# Nanobody variants against archaeal ribosomal protein uL23

Target, large ribosomal subunit protein uL23: MALIKYPITTEKAIGMIELQNKIVFVVDKSATKPGVKEEVEKTFGVKVAQVNILITPKGQKRAYVKLAKGFSADEVAAKMGVA

Starting nanobody, numbered sequentially along the chain: QVQLQESGGGLVAAGGSLRLSCAASGNTSGIFVMGWYRQAPGKERELVASITLFGKTNYADSVKGRFTISRDNAKNTVYLAMASLKPEDTAVYYCAAGGPNSKTGLLTGASDVDYWGQGTQVTVSS

A model of the two together, with the target as the first chain:
Amino acid sequence: MALIKYPITTEKAIGMIELQNKIVFVVDKSATKPGVKEEVEKTFGVKVAQVNILITPKGQKRAYVKLAKGFSADEVAAKMGVA
Amino acid sequence: QVQLQESGGGLVAAGGSLRLSCAASGNTSGIFVMGWYRQAPGKERELVASITLFGKTNYADSVKGRFTISRDNAKNTVYLAMASLKPEDTAVYYCAAGGPNSKTGLLTGASDVDYWGQGTQVTVSS
Repeated sequence: MALIKYPITTEKAIGMIELQNKIVFVVDKSATKPGVKEEVEKTFGVKVAQVNILITPKGQKRAYVKLAKGFSADEVAAKMGVA
Repeated sequence: QVQLQESGGGLVAAGGSLRLSCAASGNTSGIFVMGWYRQAPGKERELVASITLFGKTNYADSVKGRFTISRDNAKNTVYLAMASLKPEDTAVYYCAAGGPNSKTGLLTGASDVDYWGQGTQVTVSS
């Protein structure tokens, strides 16, 4: 079952891609840090350094996915049509 | 600069099955979601099914349980397995592709589609 719904495409989120090597996703409420990491790594052939998850005041679950050194969030974002 | 090529359409008896394929070629970077729409004569083009890069699927209520969408990301190809076909499934089926919708990430309306295929006819005889 897919945990990741879609990437956040706001100006702030795009800035994180460029400056922090980090992509923000909206995820299913059942998503876990290991689950999101695995799904990103398998889908794009990359390594993930860190996943942080938060829930917005409106109840949307978001995952902040930082890629490991040697892997570019810009390249992953381009594959998804974000950049 | 992206070309979508459908195949697998044709004439089939009611209760039968077909499998549609759509391969994307050209500069396929940036295709987040792929799917199928259909248009029967005198009707508007409607979403049938869609699937994201992550495998998240969406189906029209009229095809749930009968149709299955799948995707091979390495081949940039989407498939629609159609079973238990009915005469009302008769339509031209169009492959569709696009980037992520900012609210859903899915294909929900025709305005979400960046690229269309030429269409393939599916005819279900009674």

All structures and binding effects here are a model's predictions, not measurements.

## 1. T52N/L53I

Q: How does the starting nanobody respond to T52N/L53I in CDR2?

A: It is predicted to bind far worse. Binder T52 has no steady contact, while L53 rests against target F44 and M80. The variant has no reliable placement, so neither replacement can be singled out. The starting design remains the incumbent.

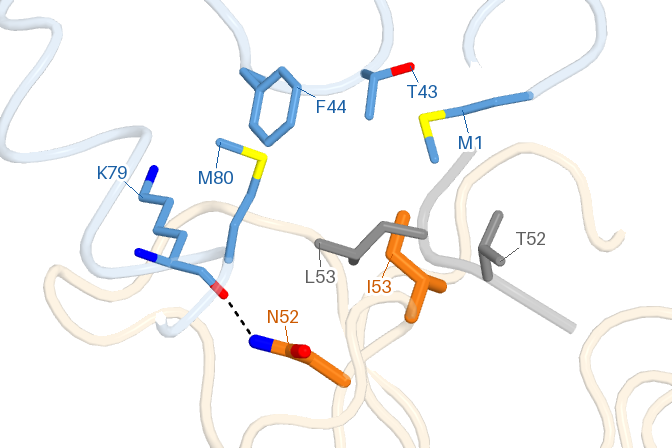
T52N/L53I near target F44 and M80, with old side chains gray, new ones orange and target residues blue throughout the close-ups. Each close-up shows one of several predicted models, with close polar atoms joined by dashes; the text goes by what most predictions agree on, which may be fewer bonds.

## 2. I31T/N101D/T104I/G105R

Q: What does I31T/N101D/T104I/G105R do?

A: It is predicted to diminish binding sharply. In CDR1, I31 only grazes target K79, and the three CDR3 residues brush target Y6. Such light contacts do not explain why the model can no longer place the binder.

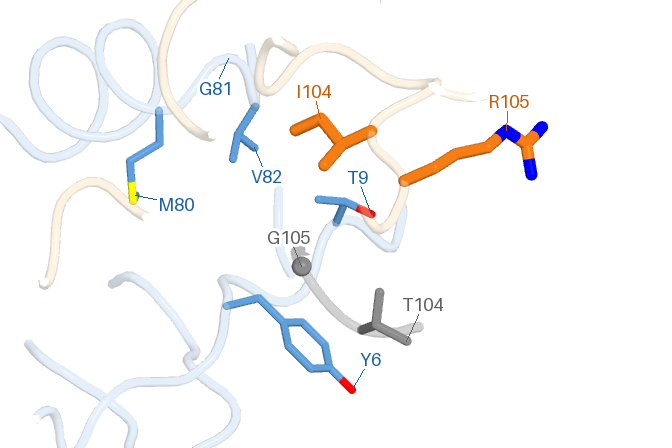
T104I/G105R, overlaid on the incumbent's pose, near target Y6 and M80.

## 3. T52N/D114Q

Q: How does T52N/D114Q compare with the incumbent?

A: The modelled interaction gets stronger, and this variant becomes the incumbent. Unlike threonine, N52 hydrogen-bonds to the backbone of target I4 and K5, plausibly because its amide reaches farther. Binder K56 gains contact with target K5, while binder F54 loses target E39. Position 114 in CDR3 makes no steady contact either way, though removing its charge could contribute.

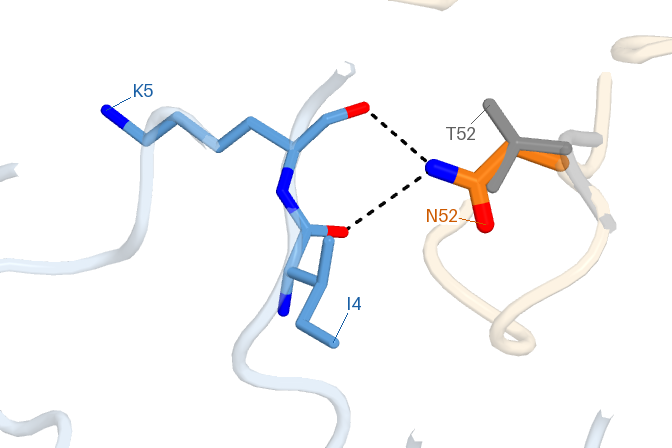
T52N beside target I4 and K5.

## 4. L53I/N101L

Q: What follows from L53I/N101L?

A: The pair is predicted to be very damaging and is dropped. I53 keeps target F44 but loses M80, and L101 merely skims target Y6. Binder F54 regains target E39, but N52 loses its hydrogen bond to target I4. The branched isoleucine may shift CDR2, although its effect is not isolated.

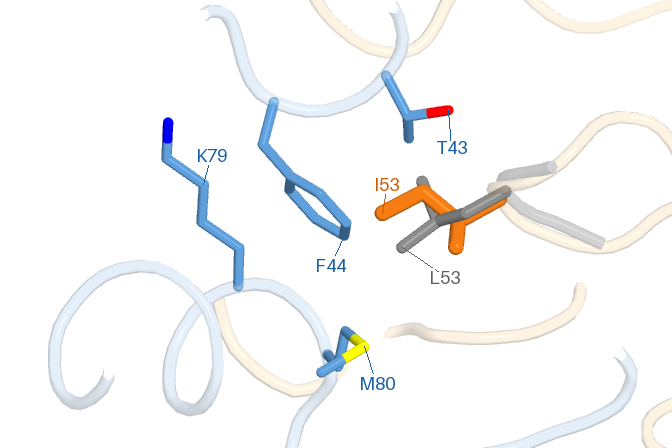
L53I near target F44 and M80.

## 5. F54H/P100R

Q: What happens with F54H/P100R?

A: Predicted binding falls steeply, leaving no dependable pose. Binder F54 sits in a largely hydrophobic pocket of target I4, F25, T43, F44 and M80, while P100 in CDR3 lies against target P7, M80 and G81. Polar histidine and charged arginine probably suit these surfaces poorly.

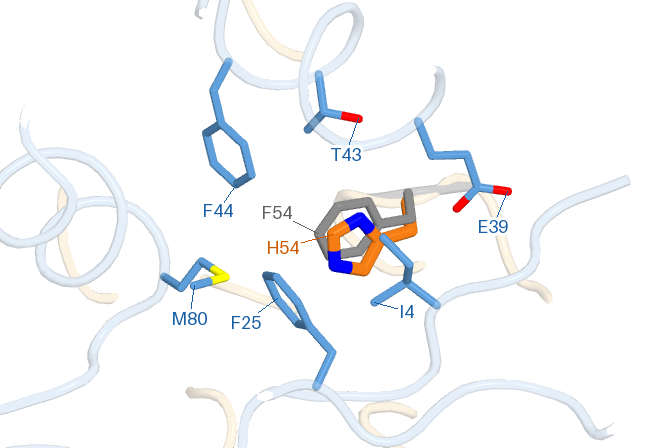
F54H, overlaid on the incumbent's pose, among target I4, F25, F44 and M80.

## 6. G30E/L53F

Q: How does G30E/L53F fare?

A: It is predicted to bind much worse, with its position uncertain. In the incumbent, G30 of CDR1 forms a backbone-to-backbone hydrogen bond with target K79. Glutamate might restrict that loop's shape, or phenylalanine at 53 might crowd target F44 and M80.

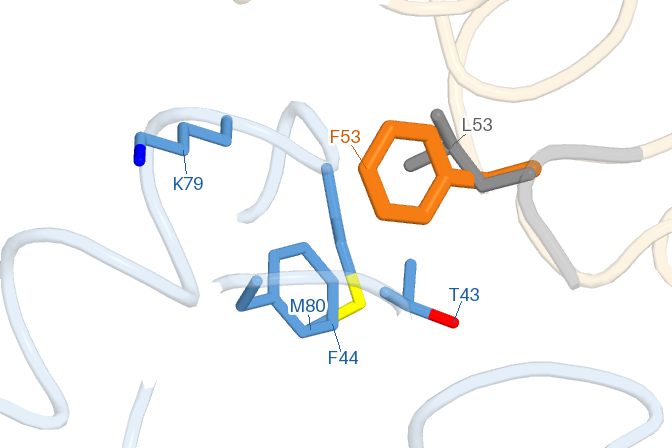
L53F, overlaid on the incumbent's pose, near target F44 and M80.

## 7. F32Q/T104W

Q: What is the effect of F32Q/T104W?

A: The modelled interaction gets far weaker, and no convincing complex emerges. F32 in CDR1 covers target Y6, P7 and M80, a nonpolar patch that glutamine would likely cover less well. Tryptophan also adds bulk where T104 only brushes target K5 and Y6.

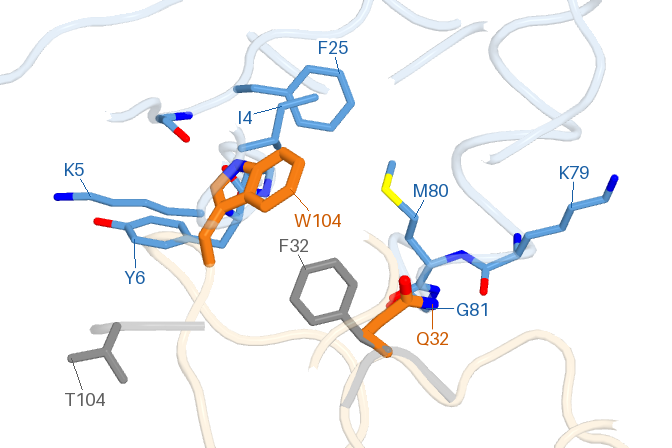
F32Q/T104W, overlaid on the incumbent's pose, around target Y6, P7 and M80.

## 8. N52H/L53I/F54V/T104I

Q: Where does N52H/L53I/F54V/T104I lead?

A: To much worse predicted binding and an unresolved pose. The variant replaces the amide that bonds to the target backbone and shrinks the pocket residue at 54. Valine may leave a cavity, but any of the four replacements could contribute.

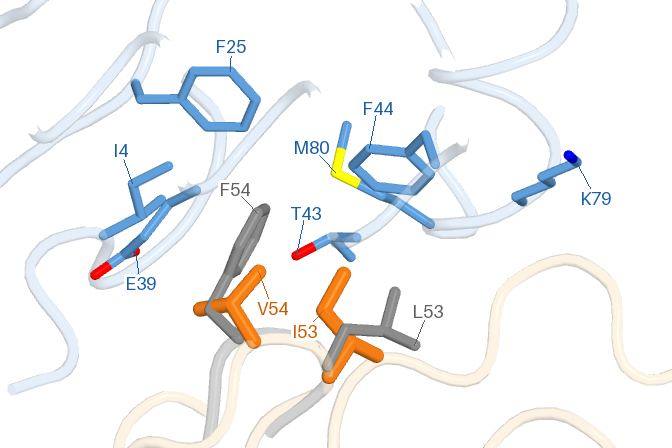
L53I/F54V, overlaid on the incumbent's pose, near target F25, F44 and M80.

## 9. I31E/F54M

Q: What does the model make of I31E/F54M?

A: It is predicted to be severely damaging, with no trustworthy placement. Methionine is hydrophobic but lacks the flat ring of F54, which may matter beside target F25 and F44. Any attraction between E31 and target K79 is evidently insufficient.

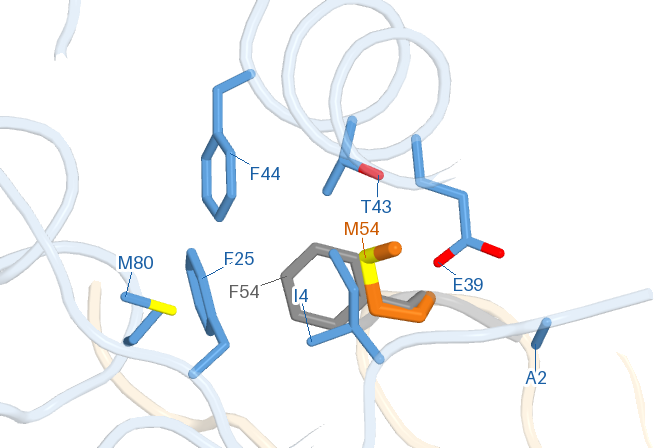
F54M, overlaid on the incumbent's pose, among target I4, F25 and F44.

## 10. I31S/P100V

Q: How does I31S/P100V affect the complex?

A: It is predicted to diminish binding greatly, and the pose becomes uncertain. Valine keeps position 100 nonpolar, but proline's ring may be what shapes CDR3 against target P7. Although I31 hardly meets target K79, it could support its own loop.

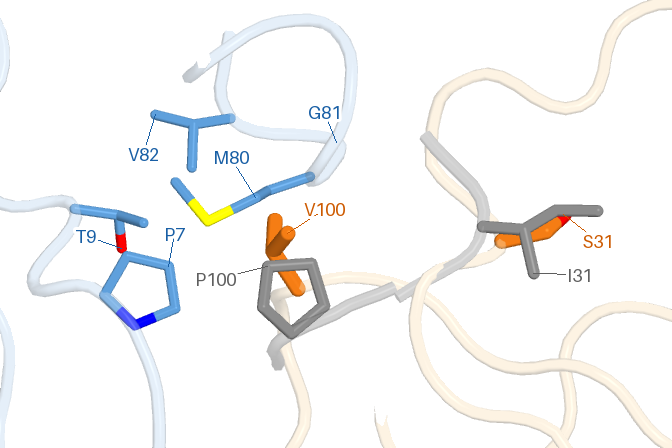
I31S/P100V, overlaid on the incumbent's pose, near target P7 and M80.

## 11. L53I/S102D

Q: What results from L53I/S102D?

A: The pair is predicted to boost binding and is carried forward. I53 contacts target T43 and F44 in place of F44 and M80. In CDR3, D102 makes a backbone hydrogen bond to target Y6, while K103 loses its own. Since earlier variants with L53I fare badly, its effect apparently depends on the surrounding sequence.

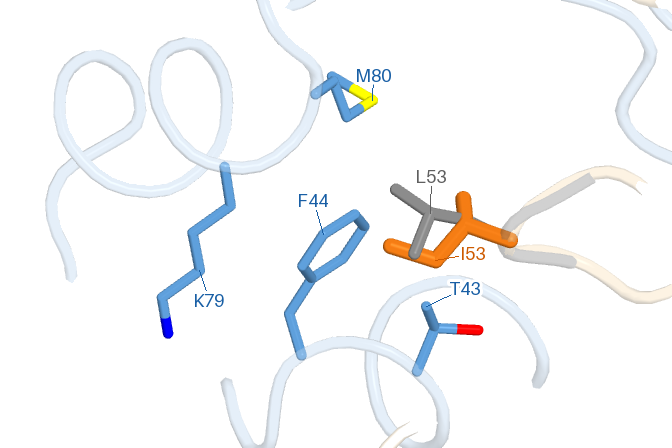
L53I near target T43 and F44.

## 12. N101L/D102S/K103G/L107F

Q: How does CDR3 respond to N101L/D102S/K103G/L107F?

A: The set is predicted to be advantageous, giving a new incumbent. Restored S102 leans on target Y6 instead of hydrogen-bonding to it. L101 grazes Y6, G103 grazes K5 and Y6, F107 makes no steady contact, and I53 loses target T43. These contacts hardly explain the gain. However, only K103G/L107F separates this design from variant 4, so one or both may help CDR3 adopt a suitable shape.

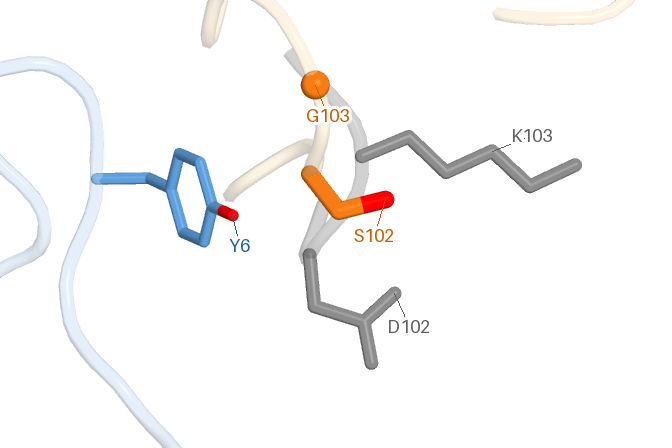
D102S/K103G beside target Y6.

## 13. F32W/G55Q/S102R/G105N

Q: What comes of F32W/G55Q/S102R/G105N?

A: The variant is predicted to bind far worse and has no settled pose. Every replacement adds bulk: at 32 against target Y6, P7 and M80, at 55 near A2, at 102 against Y6, and at 105 near K5 and Y6. Crowding or lost glycine flexibility could be responsible.

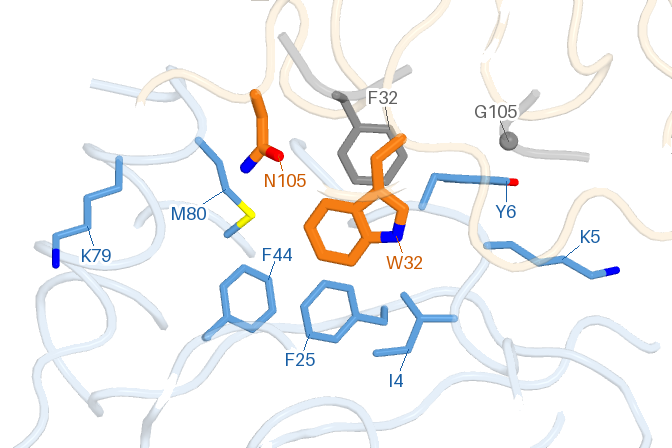
F32W/G105N near target K5, Y6 and M80.

## 14. K56I/G105E

Q: What changes with K56I/G105E?

A: The modelled interaction weakens drastically, with no reliable arrangement. In the incumbent, K56 of CDR2 lies along target A2 and K5 and forms a salt bridge with target D28. Isoleucine cannot supply that charge, and glutamate may fit poorly where G105 approaches target Y6.

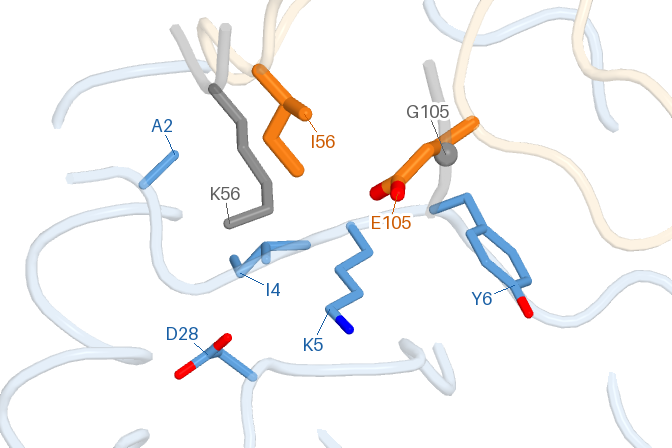
K56I/G105E near target K5, Y6 and D28.

## 15. L101M/G105Q

Q: How does L101M/G105Q perform?

A: It is predicted to be highly damaging, and the model cannot place it with confidence. Both original residues touch the target only lightly, so contacts offer little explanation. Every variant replacing G105 fares badly, suggesting that CDR3 needs glycine there, though none changes it alone.

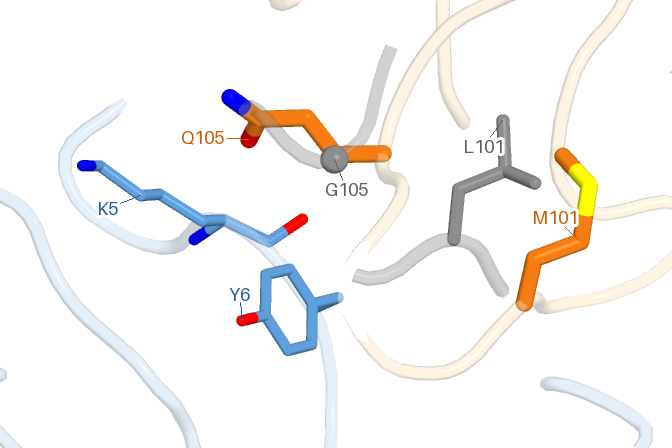
L101M/G105Q near target K5 and Y6.

## 16. N52V/F54W

Q: What does N52V/F54W bring?

A: A large drop in predicted binding, without a credible pose. Valine's side chain cannot hydrogen-bond to the backbone of target I4 and K5. Tryptophan remains aromatic but may be too large for the pocket that holds F54.

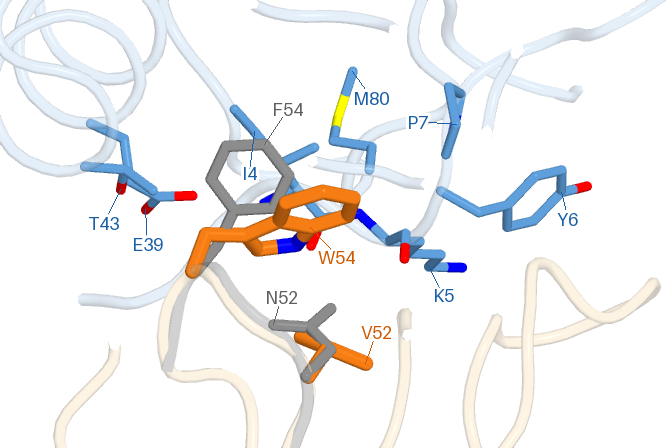
N52V/F54W, overlaid on the incumbent's pose, near target I4, K5 and M80.

## 17. N52R/S102G

Q: How does N52R/S102G turn out?

A: It is predicted to bind much worse, and its placement is unclear. Arginine can donate hydrogen bonds, but may be too long for the site and repelled by target K5. Glycine also removes the small side chain resting on target Y6.

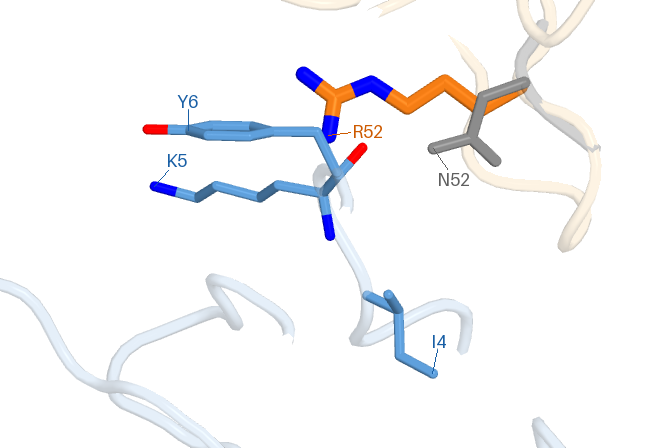
N52R, overlaid on the incumbent's pose, beside target I4 and K5.

## 18. N52L/I53R

Q: What is the outcome of N52L/I53R?

A: The pair is predicted to diminish binding severely, leaving no dependable complex. Leucine resembles asparagine in size but lacks its hydrogen-bonding amide. Arginine brings a charge to where I53 meets target F44, probably a poor match.

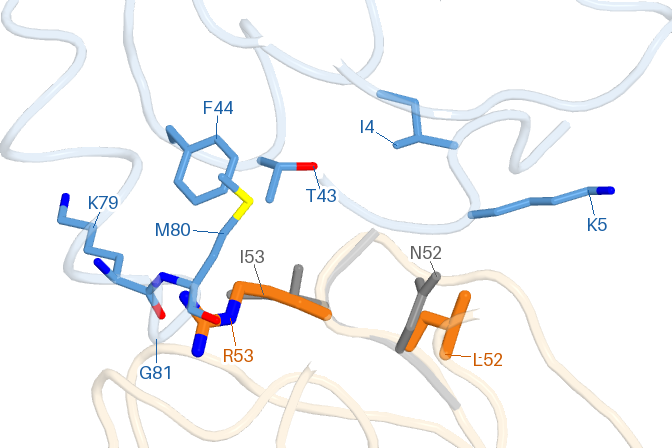
N52L/I53R, overlaid on the incumbent's pose, near target I4, K5 and F44.

## 19. K56N/T104Q

Q: How does K56N/T104Q compare?

A: It is predicted to bind worse, so the incumbent stays. N56 hydrogen-bonds to the backbone of target I4 and K5, but the salt bridge to D28 disappears and binder N52 loses its bond to I4. Q104 settles against target Y6 as S102 leaves it, and I53 gains target M80. The new contacts seemingly fail to repay those lost.

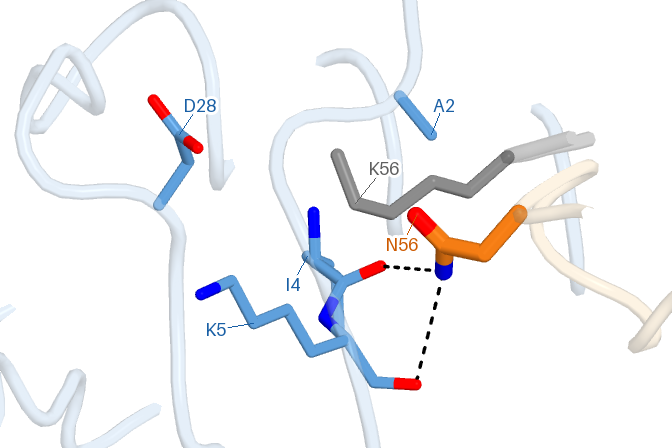
K56N near target I4, K5 and D28.

## What the predictions favor

The best design is variant 12, carrying T52N/L53I/N101L/K103G/L107F/D114Q. It has a confidently modelled interface and is predicted to bind far better than the start.

Final nanobody: QVQLQESGGGLVAAGGSLRLSCAASGNTSGIFVMGWYRQAPGKERELVASINIFGKTNYADSVKGRFTISRDNAKNTVYLAMASLKPEDTAVYYCAAGGPLSGTGLFTGASDVQYWGQGTQVTVSS

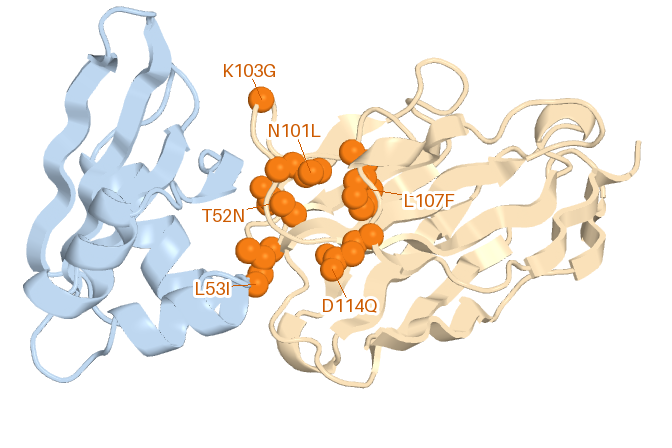
The final complex, with the target pale blue, the binder pale orange and side chains differing from the start as orange spheres.

The predictions favor a hydrophobic center: binder F54 in the pocket of target I4, F25, T43, F44 and M80, with aliphatic I53 against F44, aromatic F32 over Y6, P7 and M80, and rigid P100 on P7. Around it, they favor a short amide at 52 for the backbone of target I4 and K5, a positive K56 for target D28, and a small S102 against target Y6. CDR3 appears to benefit from G103 and F107 together, and from keeping G105.

The predictions argue against polar or charged residues in the hydrophobic center, reshaping F54, losing the amide at 52 and removing the charge at 56. Because every variant combines replacements, these preferences are inferences, and a replacement that accompanies a predicted loss in one sequence can belong to a predicted gain in another.